Q: How does an antibody grip a surface where greasy side chains lie among acidic ones? That is the problem posed by the exposed strands of this target, a sulfurtransferase TusA family protein from Bacillota.

The target sequence is: MIKINCFGDICPVPILKINKELPKLRSGETLEVVCDHGCVVESIRDKYQHCDVTIEEVMNGVWEIHIIKN

The starting antibody Fv is: VH: QVQLVESGGNVVQPGRSLRLSCTASGFTFSSRSFHWVRQAPDKGLEWVAIILRIVEMTFYADSVKGRFTISRDNSKDTLYLQMNSLRAEDTAVYYCAKRTIGKGGTSTFDVWGQGTTVTVSS VL: DIQMTQSPSTLSASVGDRVTITCRASQSIDDKLAWYQQKPGKAPKLLIYKGDTLHSGVPSRFSGSGSGTEFTLTISGLQPDDFATYYCQQKVNYYTFGQGTKVEIK

Predicted starting complex, target first:
């Protein structure tokens, strides 16, 4: 499991961080991201449609994102 | 088998400090976010604090902000609440609660400890 | 802050009754509402999340409905184990609980 802090990051920075870390995972392992910008949430939905992605709004403006590598 | 057990509740004077612990078992502690929730005698539930599973980011209720600190030690599967400058209105049963990701991205407090009692009186 | 108001505060009912508890939010919370059951001296238990979804192991006599600002918990065919206090909770702006509804035996 790899955890990425994207608080304060705007696109494309979070996607760059994810693309750097995702190859390091084995199949079935999880990449977890925290962010505070809605553009990041939408970018992750668009870019990782081929992964199992769960997006949770923990509270208004704070998201935890769970990406399972196939 | 999923279990949370609080400890550290005591009777203390106003202005003093107290540290609560919550020990977890039966699940991967580091993959979960945790809450503290309290309930004053014969009163309803009041959320106190959250610590996220990612980078230990924390948020607090206004009633405790600046006085209470939530923290975690993933090596010990333990959640903490450091309570400073205690007031009579902090008297309550303190519960720790585990948060999970529900289907459709909805989280909820799915497992609660049995609580530990804090009494602040002179 | 989002205030959560439950009604009624207390209700008396008999085994077999249909019981309805209402929770009102001071502003829209979409479907981001949970219901909890609490018995004296015990920790709360999750019943329903996302307004209408039963938590694992919860009897089907419990149901939730609503969205936006109005939510309802219904117990169809009240059982002795259901005499407890019930709380709603929003999670849009931090976490706020309703003041509770006590269901008592008539």
């Amino acid at each position: 499991m790899i955890k990425i802090n994207c608080f304060g990051d705007i696109c494309p920075v979070p996607i760059l961080k994810i693309n750097k870390e995702l190859p390091k995972l084995r199949s079935g392992e999880t990449l977890e991201v925290v962010c505070d910008h809605g553009c990041v949430v939408e970018s992750i939905r668009d870019k990782y449609q081929h992964c199992d992605v769960t997006i949770e709004e923990v509270m208004n403006g704070v998201w935890e994102i769970h990406i399972i590598k196939n | 088998q999923v279990q949370l057990v609080e400890s550290g509740g005591n009777v203390v004077q106003p202005g003093r400090s107290l540290r609560l612990s919550c020990t977890a078992s039966g699940f991967t502690f580091s993959s979960r976010s945790f809450h503290w929730v309290r309930q004053a005698p014969d009163k309803g539930l009041e959320w106190v604090a959250i610590i996220l599973r990612i980078v230990e980011m924390t948020f607090y209720a206004d009633s405790v902000k600046g006085r209470f600190t939530i923290s975690r030690d993933n090596s010990k599967d333990t959640l903490y609440l450091q309570m400073n400058s205690l007031r009579a209105e902090d008297t309550a049963v303190y519960y720790c609660a585990k948060r999970t990701i529900g289907k459709g991205g909805t989280s909820t407090f799915d497992v609660w400890g049995q609580g530990t009692t804090v009494t602040v009186s002179s | 802050d989002i205030q959560m108001t439950q009604s009624p505060s207390t209700l008396s009912a008999s085994v077999g009754d249909r019981v309805t508890i209402t929770c009102r939010a001071s502003q829209s919370i979409d479907d981001k509402l949970a219901w909890y059951q609490q018995k004296p001296g015990k920790a709360p238990k999750l019943l329903i999340y996302k307004g209408d979804t039963l938590h694992s192991g919860v009897p089907s006599r419990f149901s939730g409905s609503g969205s936006g600002t109005e939510f309802t918990l219904t117990i169809s065919g009240l059982q002795p184990d259901d005499f407890a206090t019930y709380y709603c909770q929003q999670k849009v702006n931090y976490y706020t609980f309703g003041q509770g509804t006590k269901v008592e035996i008539k």

A: It has to cover nonpolar groups without leaving charges stranded away from water. All structures and binding outcomes here are computed, not measured. Numbering is sequential along each chain; binder residues carry VH or VL, and the rest are the target's.

Q: The first round combines VH K103P, VH S107P and VL V92E. The lysine has no steady contact, the serine hydrogen-bonds to E56, and the valine's backbone bonds to that of N60. Which way is binding pushed?

A: Downward, in the prediction. No reliable pose emerges, so the loss cannot be traced to any one substitution.

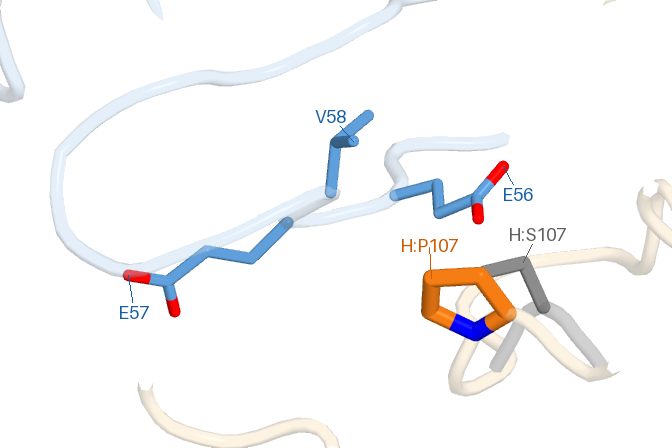
VH S107P near target E56, E57 and V58, with the old side chain gray, the new one orange and the target's residues blue. Only one of the repeated predictions is pictured each time, with dashes for its possible hydrogen bonds; the text goes by what most predictions agree on, which may be fewer bonds.

Q: Next come VH R53P, VH I101L and VL K91H. The arginine forms salt bridges with E32 and E64, the isoleucine rests on H66, and the lysine grazes V58 and M59. True or false: binding falls below the starting baseline.

A: True, it is predicted to bind less well, with no clear placement. Proline may distort CDR-H2, though its effect is not isolated.

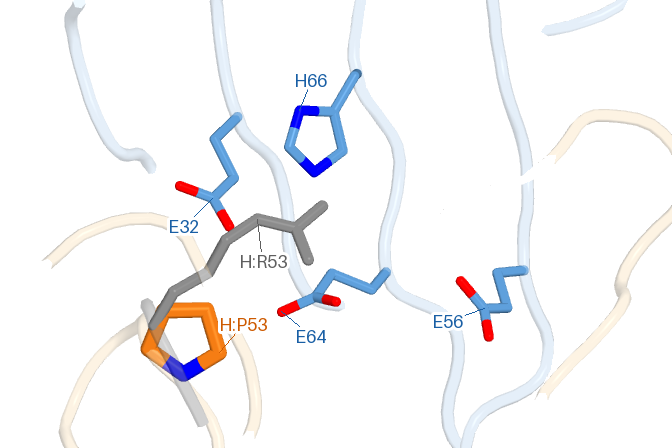
VH R53P with target E32, E56, E64 and H66.

Q: VH F59 lies against F7, M59 and V62, while VH S107 bonds to E56. Do VH F59V and VH S107R give better affinity?

A: No, poorer predicted affinity, and an uncertain pose. Valine probably covers less of that hydrophobic patch, and arginine may be too bulky despite the nearby acids.

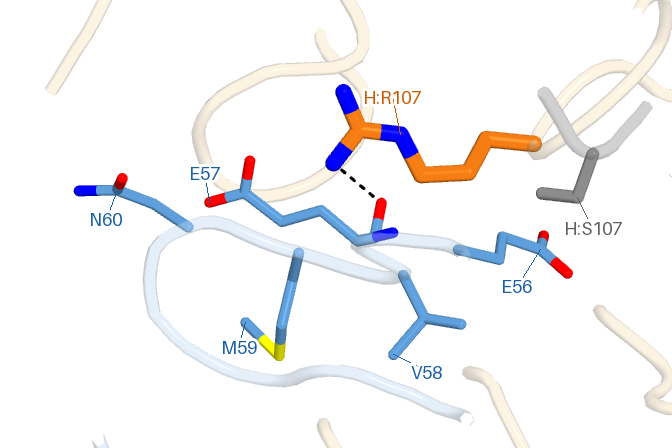
VH S107R beside the target stretch from E56 to N60.

Q: VL K32 pairs with E57, and VL Y95 touches M59 while hydrogen-bonding to the V58 backbone. Does the variant with VL K32R and VL Y95D bind less well?

A: Yes, less well by prediction. Its contacts are unresolved, but trading a ring for a charge beside methionine is plausibly costly.

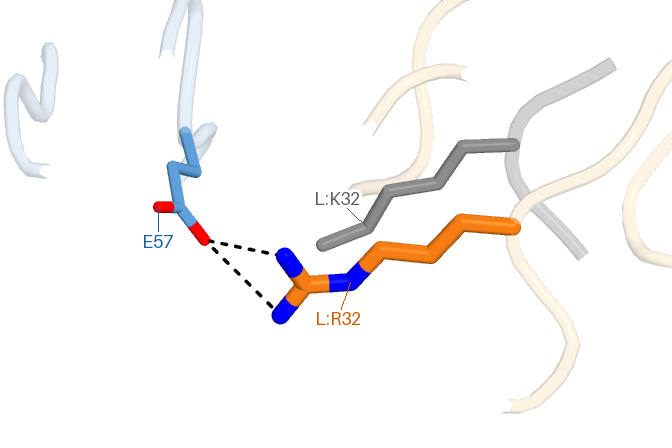
VL K32R with target E57.

Q: VH V55 touches N5, and VH T106 just reaches E56. In which direction do VH V55F, VH T106R and VL Y95F, at that same tyrosine, push binding?

A: Upward, as modelled, making this the baseline. VH F55 spreads across K3, I4, N5 and V34, VH R106 still only brushes E56, and VL F95 keeps M59 without the hydroxyl's bond. Backbone bonds to K3 and N60 and a contact with V33 also go. The wider aromatic coverage may outweigh those losses, although the substitutions cannot be separated.

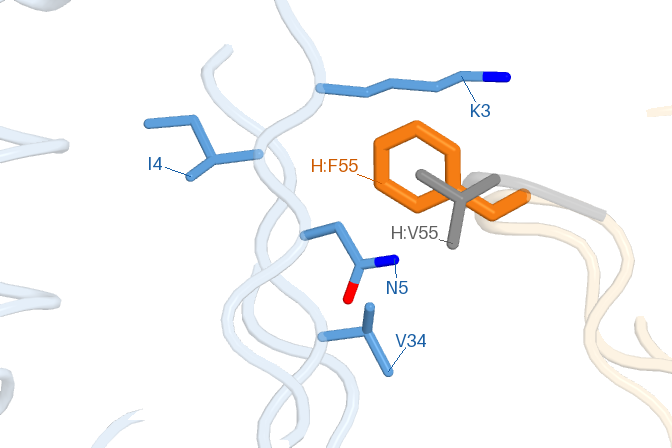
VH V55F with target K3, I4, N5 and V34.

Q: VH R53 still pairs with E32 and E64, and VL N93 skims N60. True or false: with VH R53E and VL N93L, the binder no longer binds as well.

A: False; it is predicted to bind better, and both are carried forward. VH E53 sits close to the two acids, normally unfavorable, but hydrogen-bonds to H66 and, through its backbone, to E64. VL L93 has no steady contact. Elsewhere, VH I54 regains V33 and VL K32 settles against N60. These gains may offset the repulsion.

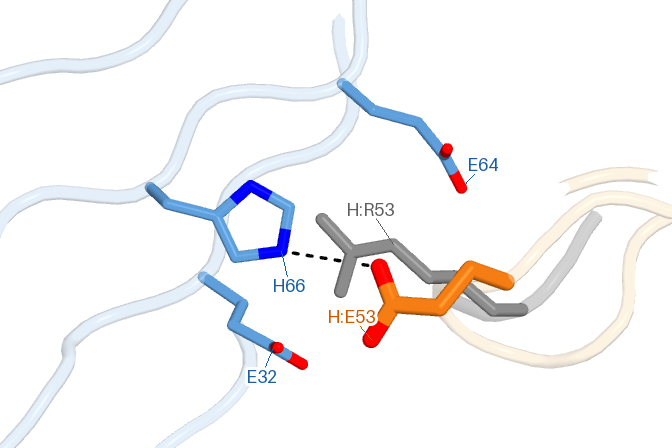
VH R53E with target E32, E64 and H66.

Q: VH S107 now grazes E57, and VL F95 rests on M59. Do VH S107D and VL F95W improve affinity?

A: No, computed affinity is far poorer, with no dependable pose. Aspartate may be repelled by E56 and E57, and tryptophan may crowd M59.

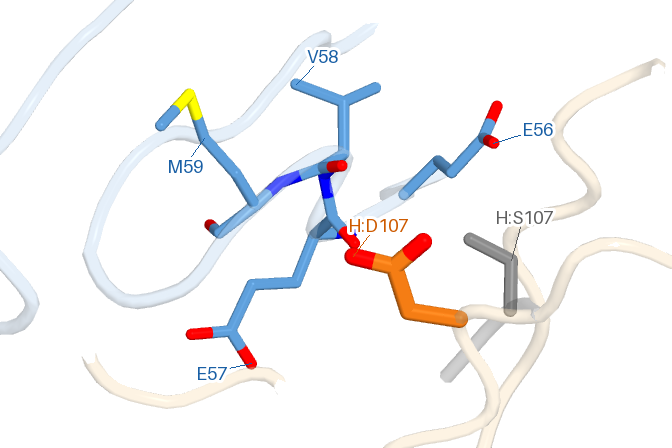
VH S107D with target E56, E57, V58 and M59.

Q: VH L52 touches V58, VH F55 covers the patch around V34, and the VL V92 backbone bonds to N60. Does a variant with VH L52G, VH F55I and VL V92A bind less well?

A: Yes, far less well in the prediction, which cannot place it confidently. Shrinking two CDR-H2 side chains probably removes much of the loop's hydrophobic contact.

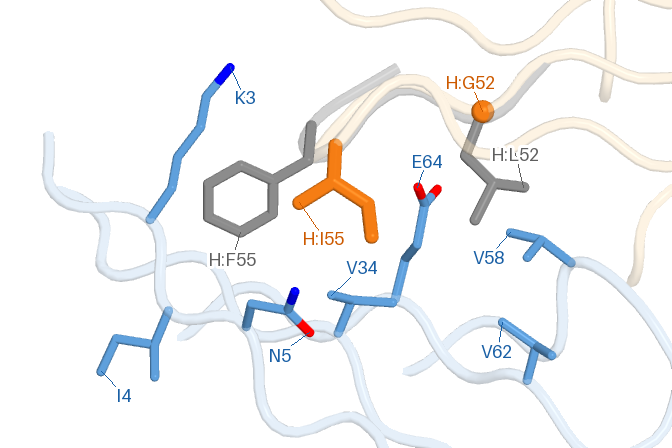
VH F55I and VH L52G with target K3, I4, N5, V34, V58, V62 and E64.

Q: VH L52 and VH R99 both lean on V58. Where do VH L52V and VH R99K push binding?

A: Nowhere much; predicted binding stays put, as does the baseline. VH V52 touches V58 and E64, and VH K99 forms a salt bridge with E56. Each keeps its chemical character, which may explain the tolerance.

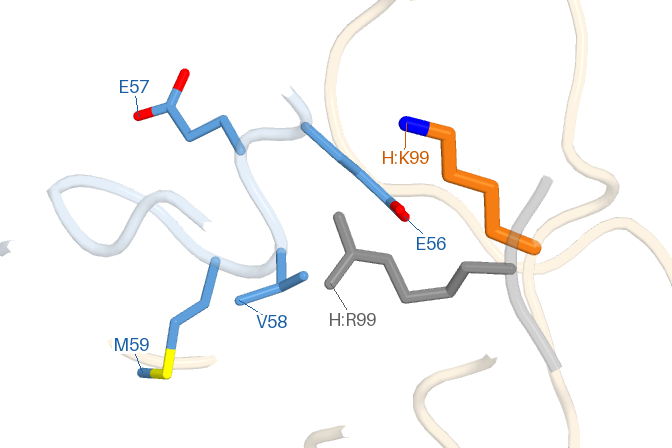
VH R99K with target E56, E57, V58 and M59.

Q: VH I54 nestles among E32, V33, V34 and E64, and VL F95 meets M59. True or false: VH I54A with VL F95I weakens binding.

A: True, and the predicted loss is large. No trustworthy pose results, but alanine presumably leaves a gap, and branched isoleucine may substitute poorly for a flat ring.

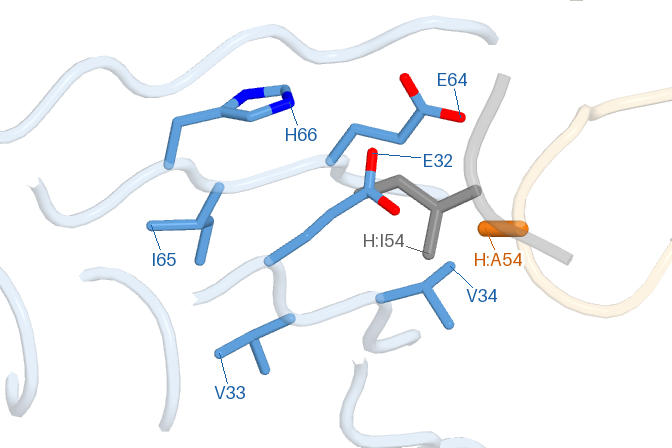
VH I54A with target E32, V33, V34, E64, I65 and H66.

Q: Returning to the leucine on V58 and the phenylalanine over V34, do VH L52Y and VH F55Y give better affinity?

A: No, much poorer expected affinity, without a settled pose. Tyrosine may overfill the leucine's space, or the added hydroxyl at VH 55 may be buried without a partner.

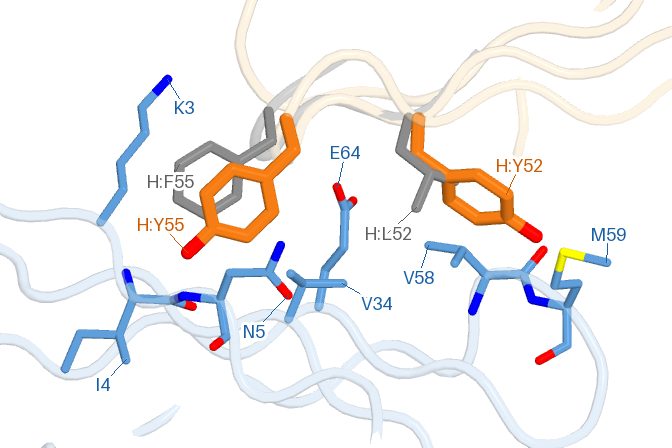
VH F55Y and VH L52Y with target K3, I4, N5, V34, V58, M59 and E64.

Q: VH M57 lies on F7 and V34, while VH G105 has no regular partner. Does the variant with VH M57L and VH G105R bind less well?

A: Yes, far less well as computed, and its placement is unclear. Leucine may lack methionine's flexible reach, or replacing glycine with a long cation may disturb CDR-H3.

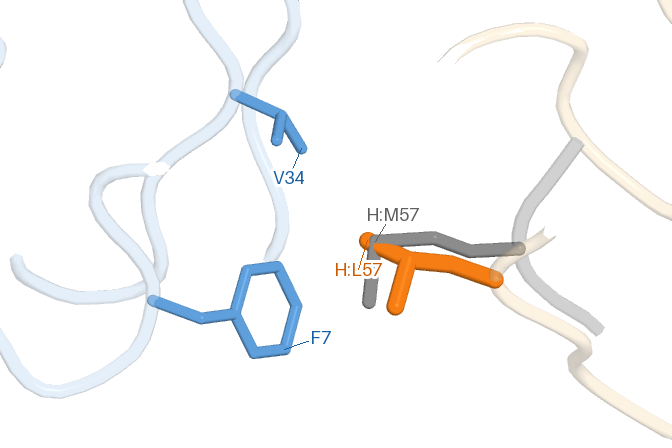
VH M57L with target F7 and V34.

Q: Take VH S107P and VL V92A, at the serine grazing E57 and the valine bonded to N60. Which way does binding move?

A: Upward in the prediction, and the pair joins the baseline. VH P107 makes no steady contact and VL A92 keeps the backbone bond, so contacts do not explain the gain. Both appear in earlier losing combinations, which shows how little a group's result says about each member.

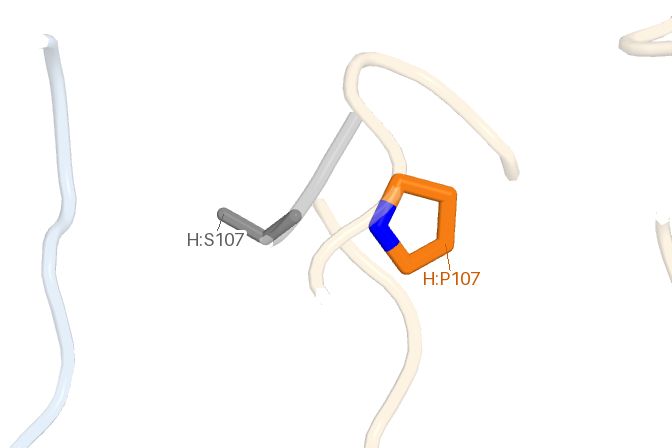
VH S107P, with no target residue near enough to draw.

Q: VH M57 meets F7 and V34, and VL Y94 flanks M59. True or false: with VH M57I and VL Y94G, binding falls short of the baseline.

A: True, far short by prediction. VH I57 retains both partners and VH F59 gains V62, but VL G94 loses M59 and VL K32 leaves N60. Uncovering the methionine is a likely cost.

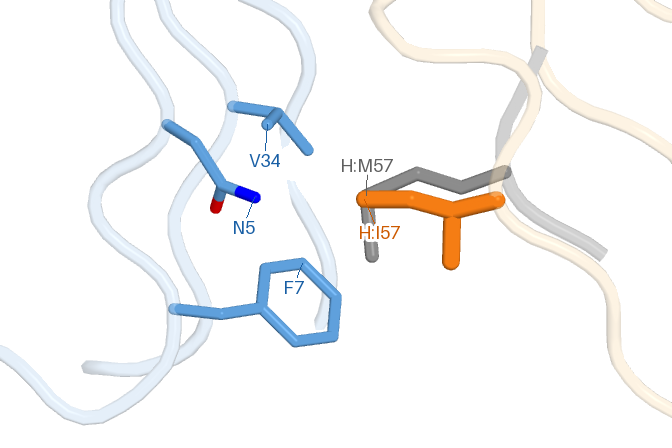
VH M57I with target N5, F7 and V34.

Q: Suppose VL Y94G, beside M59, comes instead with VH S33L, at a serine that scarcely reaches V58. Is affinity better than the baseline's?

A: No, modelled affinity is again far poorer. VH L33 only brushes V58, and VL G94 only brushes N60. VH E53 loses its bonds to E64 and H66, and VL K32 again leaves N60. Two large losses sharing VL Y94G suggest that the ring matters, though neither isolates it.

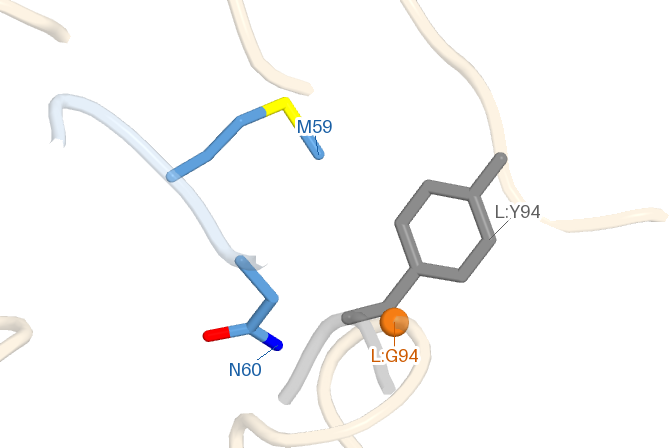
VL Y94G with target M59 and N60.

Q: VH E53 bonds to H66 and E64, while VL I29 has no stable target contact. Does the variant with VH E53R and VL I29V bind less well?

A: Yes, it is predicted to bind less well. VH R53 restores salt bridges to E32 and E64 and keeps the backbone bond, but loses H66; VL V29 remains without a partner. The histidine bond may be worth more here than charge pairing, which water weakens at exposed sites.

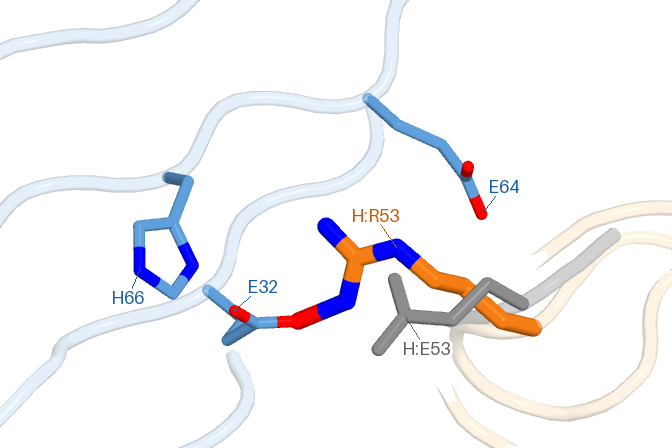
VH E53R with target E32, E64 and H66.

Q: Neither VH E56 nor VH G105 touches the target consistently. In which direction do VH E56P and VH G105D push binding?

A: Upward, as computed, and both are kept. Neither gains a steady contact, and VH I54 loses V33, so the contacts offer no explanation. Proline might help hold CDR-H2 in shape.

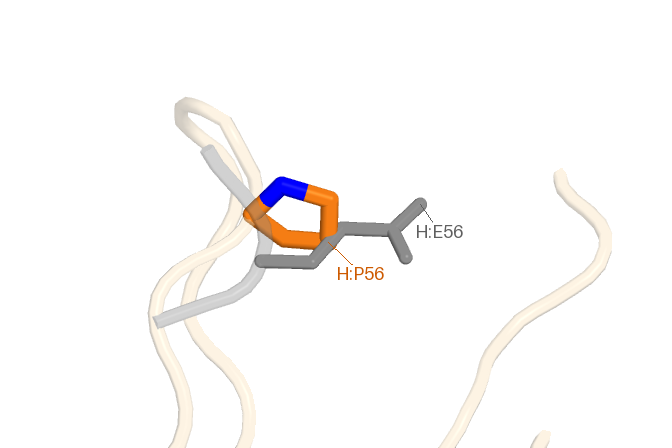
VH E56P, with no target residue close enough to show.

Q: Which design is best overall?

A: The one carrying VH R53E, VH V55F, VH E56P, VH G105D, VH T106R, VH S107P, VL V92A, VL N93L and VL Y95F. It is predicted to bind far better than the start, with moderate confidence in its interface.

Its sequence is: VH: QVQLVESGGNVVQPGRSLRLSCTASGFTFSSRSFHWVRQAPDKGLEWVAIILEIFPMTFYADSVKGRFTISRDNSKDTLYLQMNSLRAEDTAVYYCAKRTIGKGDRPTFDVWGQGTTVTVSS VL: DIQMTQSPSTLSASVGDRVTITCRASQSIDDKLAWYQQKPGKAPKLLIYKGDTLHSGVPSRFSGSGSGTEFTLTISGLQPDDFATYYCQQKALYFTFGQGTKVEIK

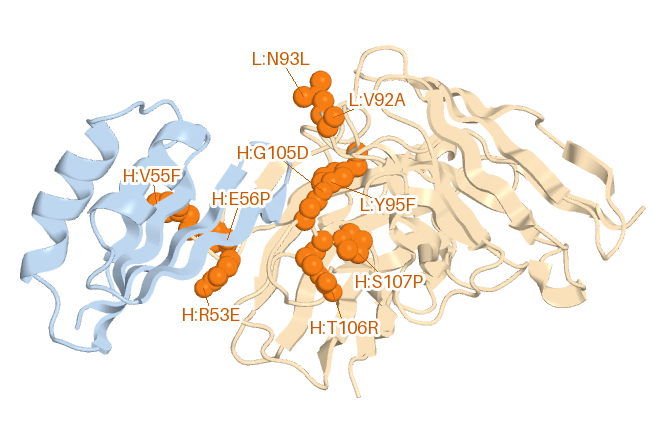
The whole final complex, with the target pale blue, the binder pale orange and side chains that differ from the start as orange spheres.

Q: What does this target want from a binder?

A: The predictions favor a largely hydrophobic CDR-H2: leucine or valine at VH 52 against V58, VH I54 against E32 and E64, VH F55 across K3 to N5 and V34, and VH M57 on F7 and V34. They also favor surrounding target M59 with VH I50 and the rings of VH F59, VL Y94 and VL F95.

Among polar contacts, they favor VH E53 bonding to H66 despite the neighboring acids, a positive side chain at VH 99 for target E56, and a backbone bond from a small VL A92 to N60.

Since every round combines substitutions, these preferences are inferences. They argue against stripping or overfilling the hydrophobic contacts, removing the rings around M59, and assuming that an acidic neighbor always calls for arginine.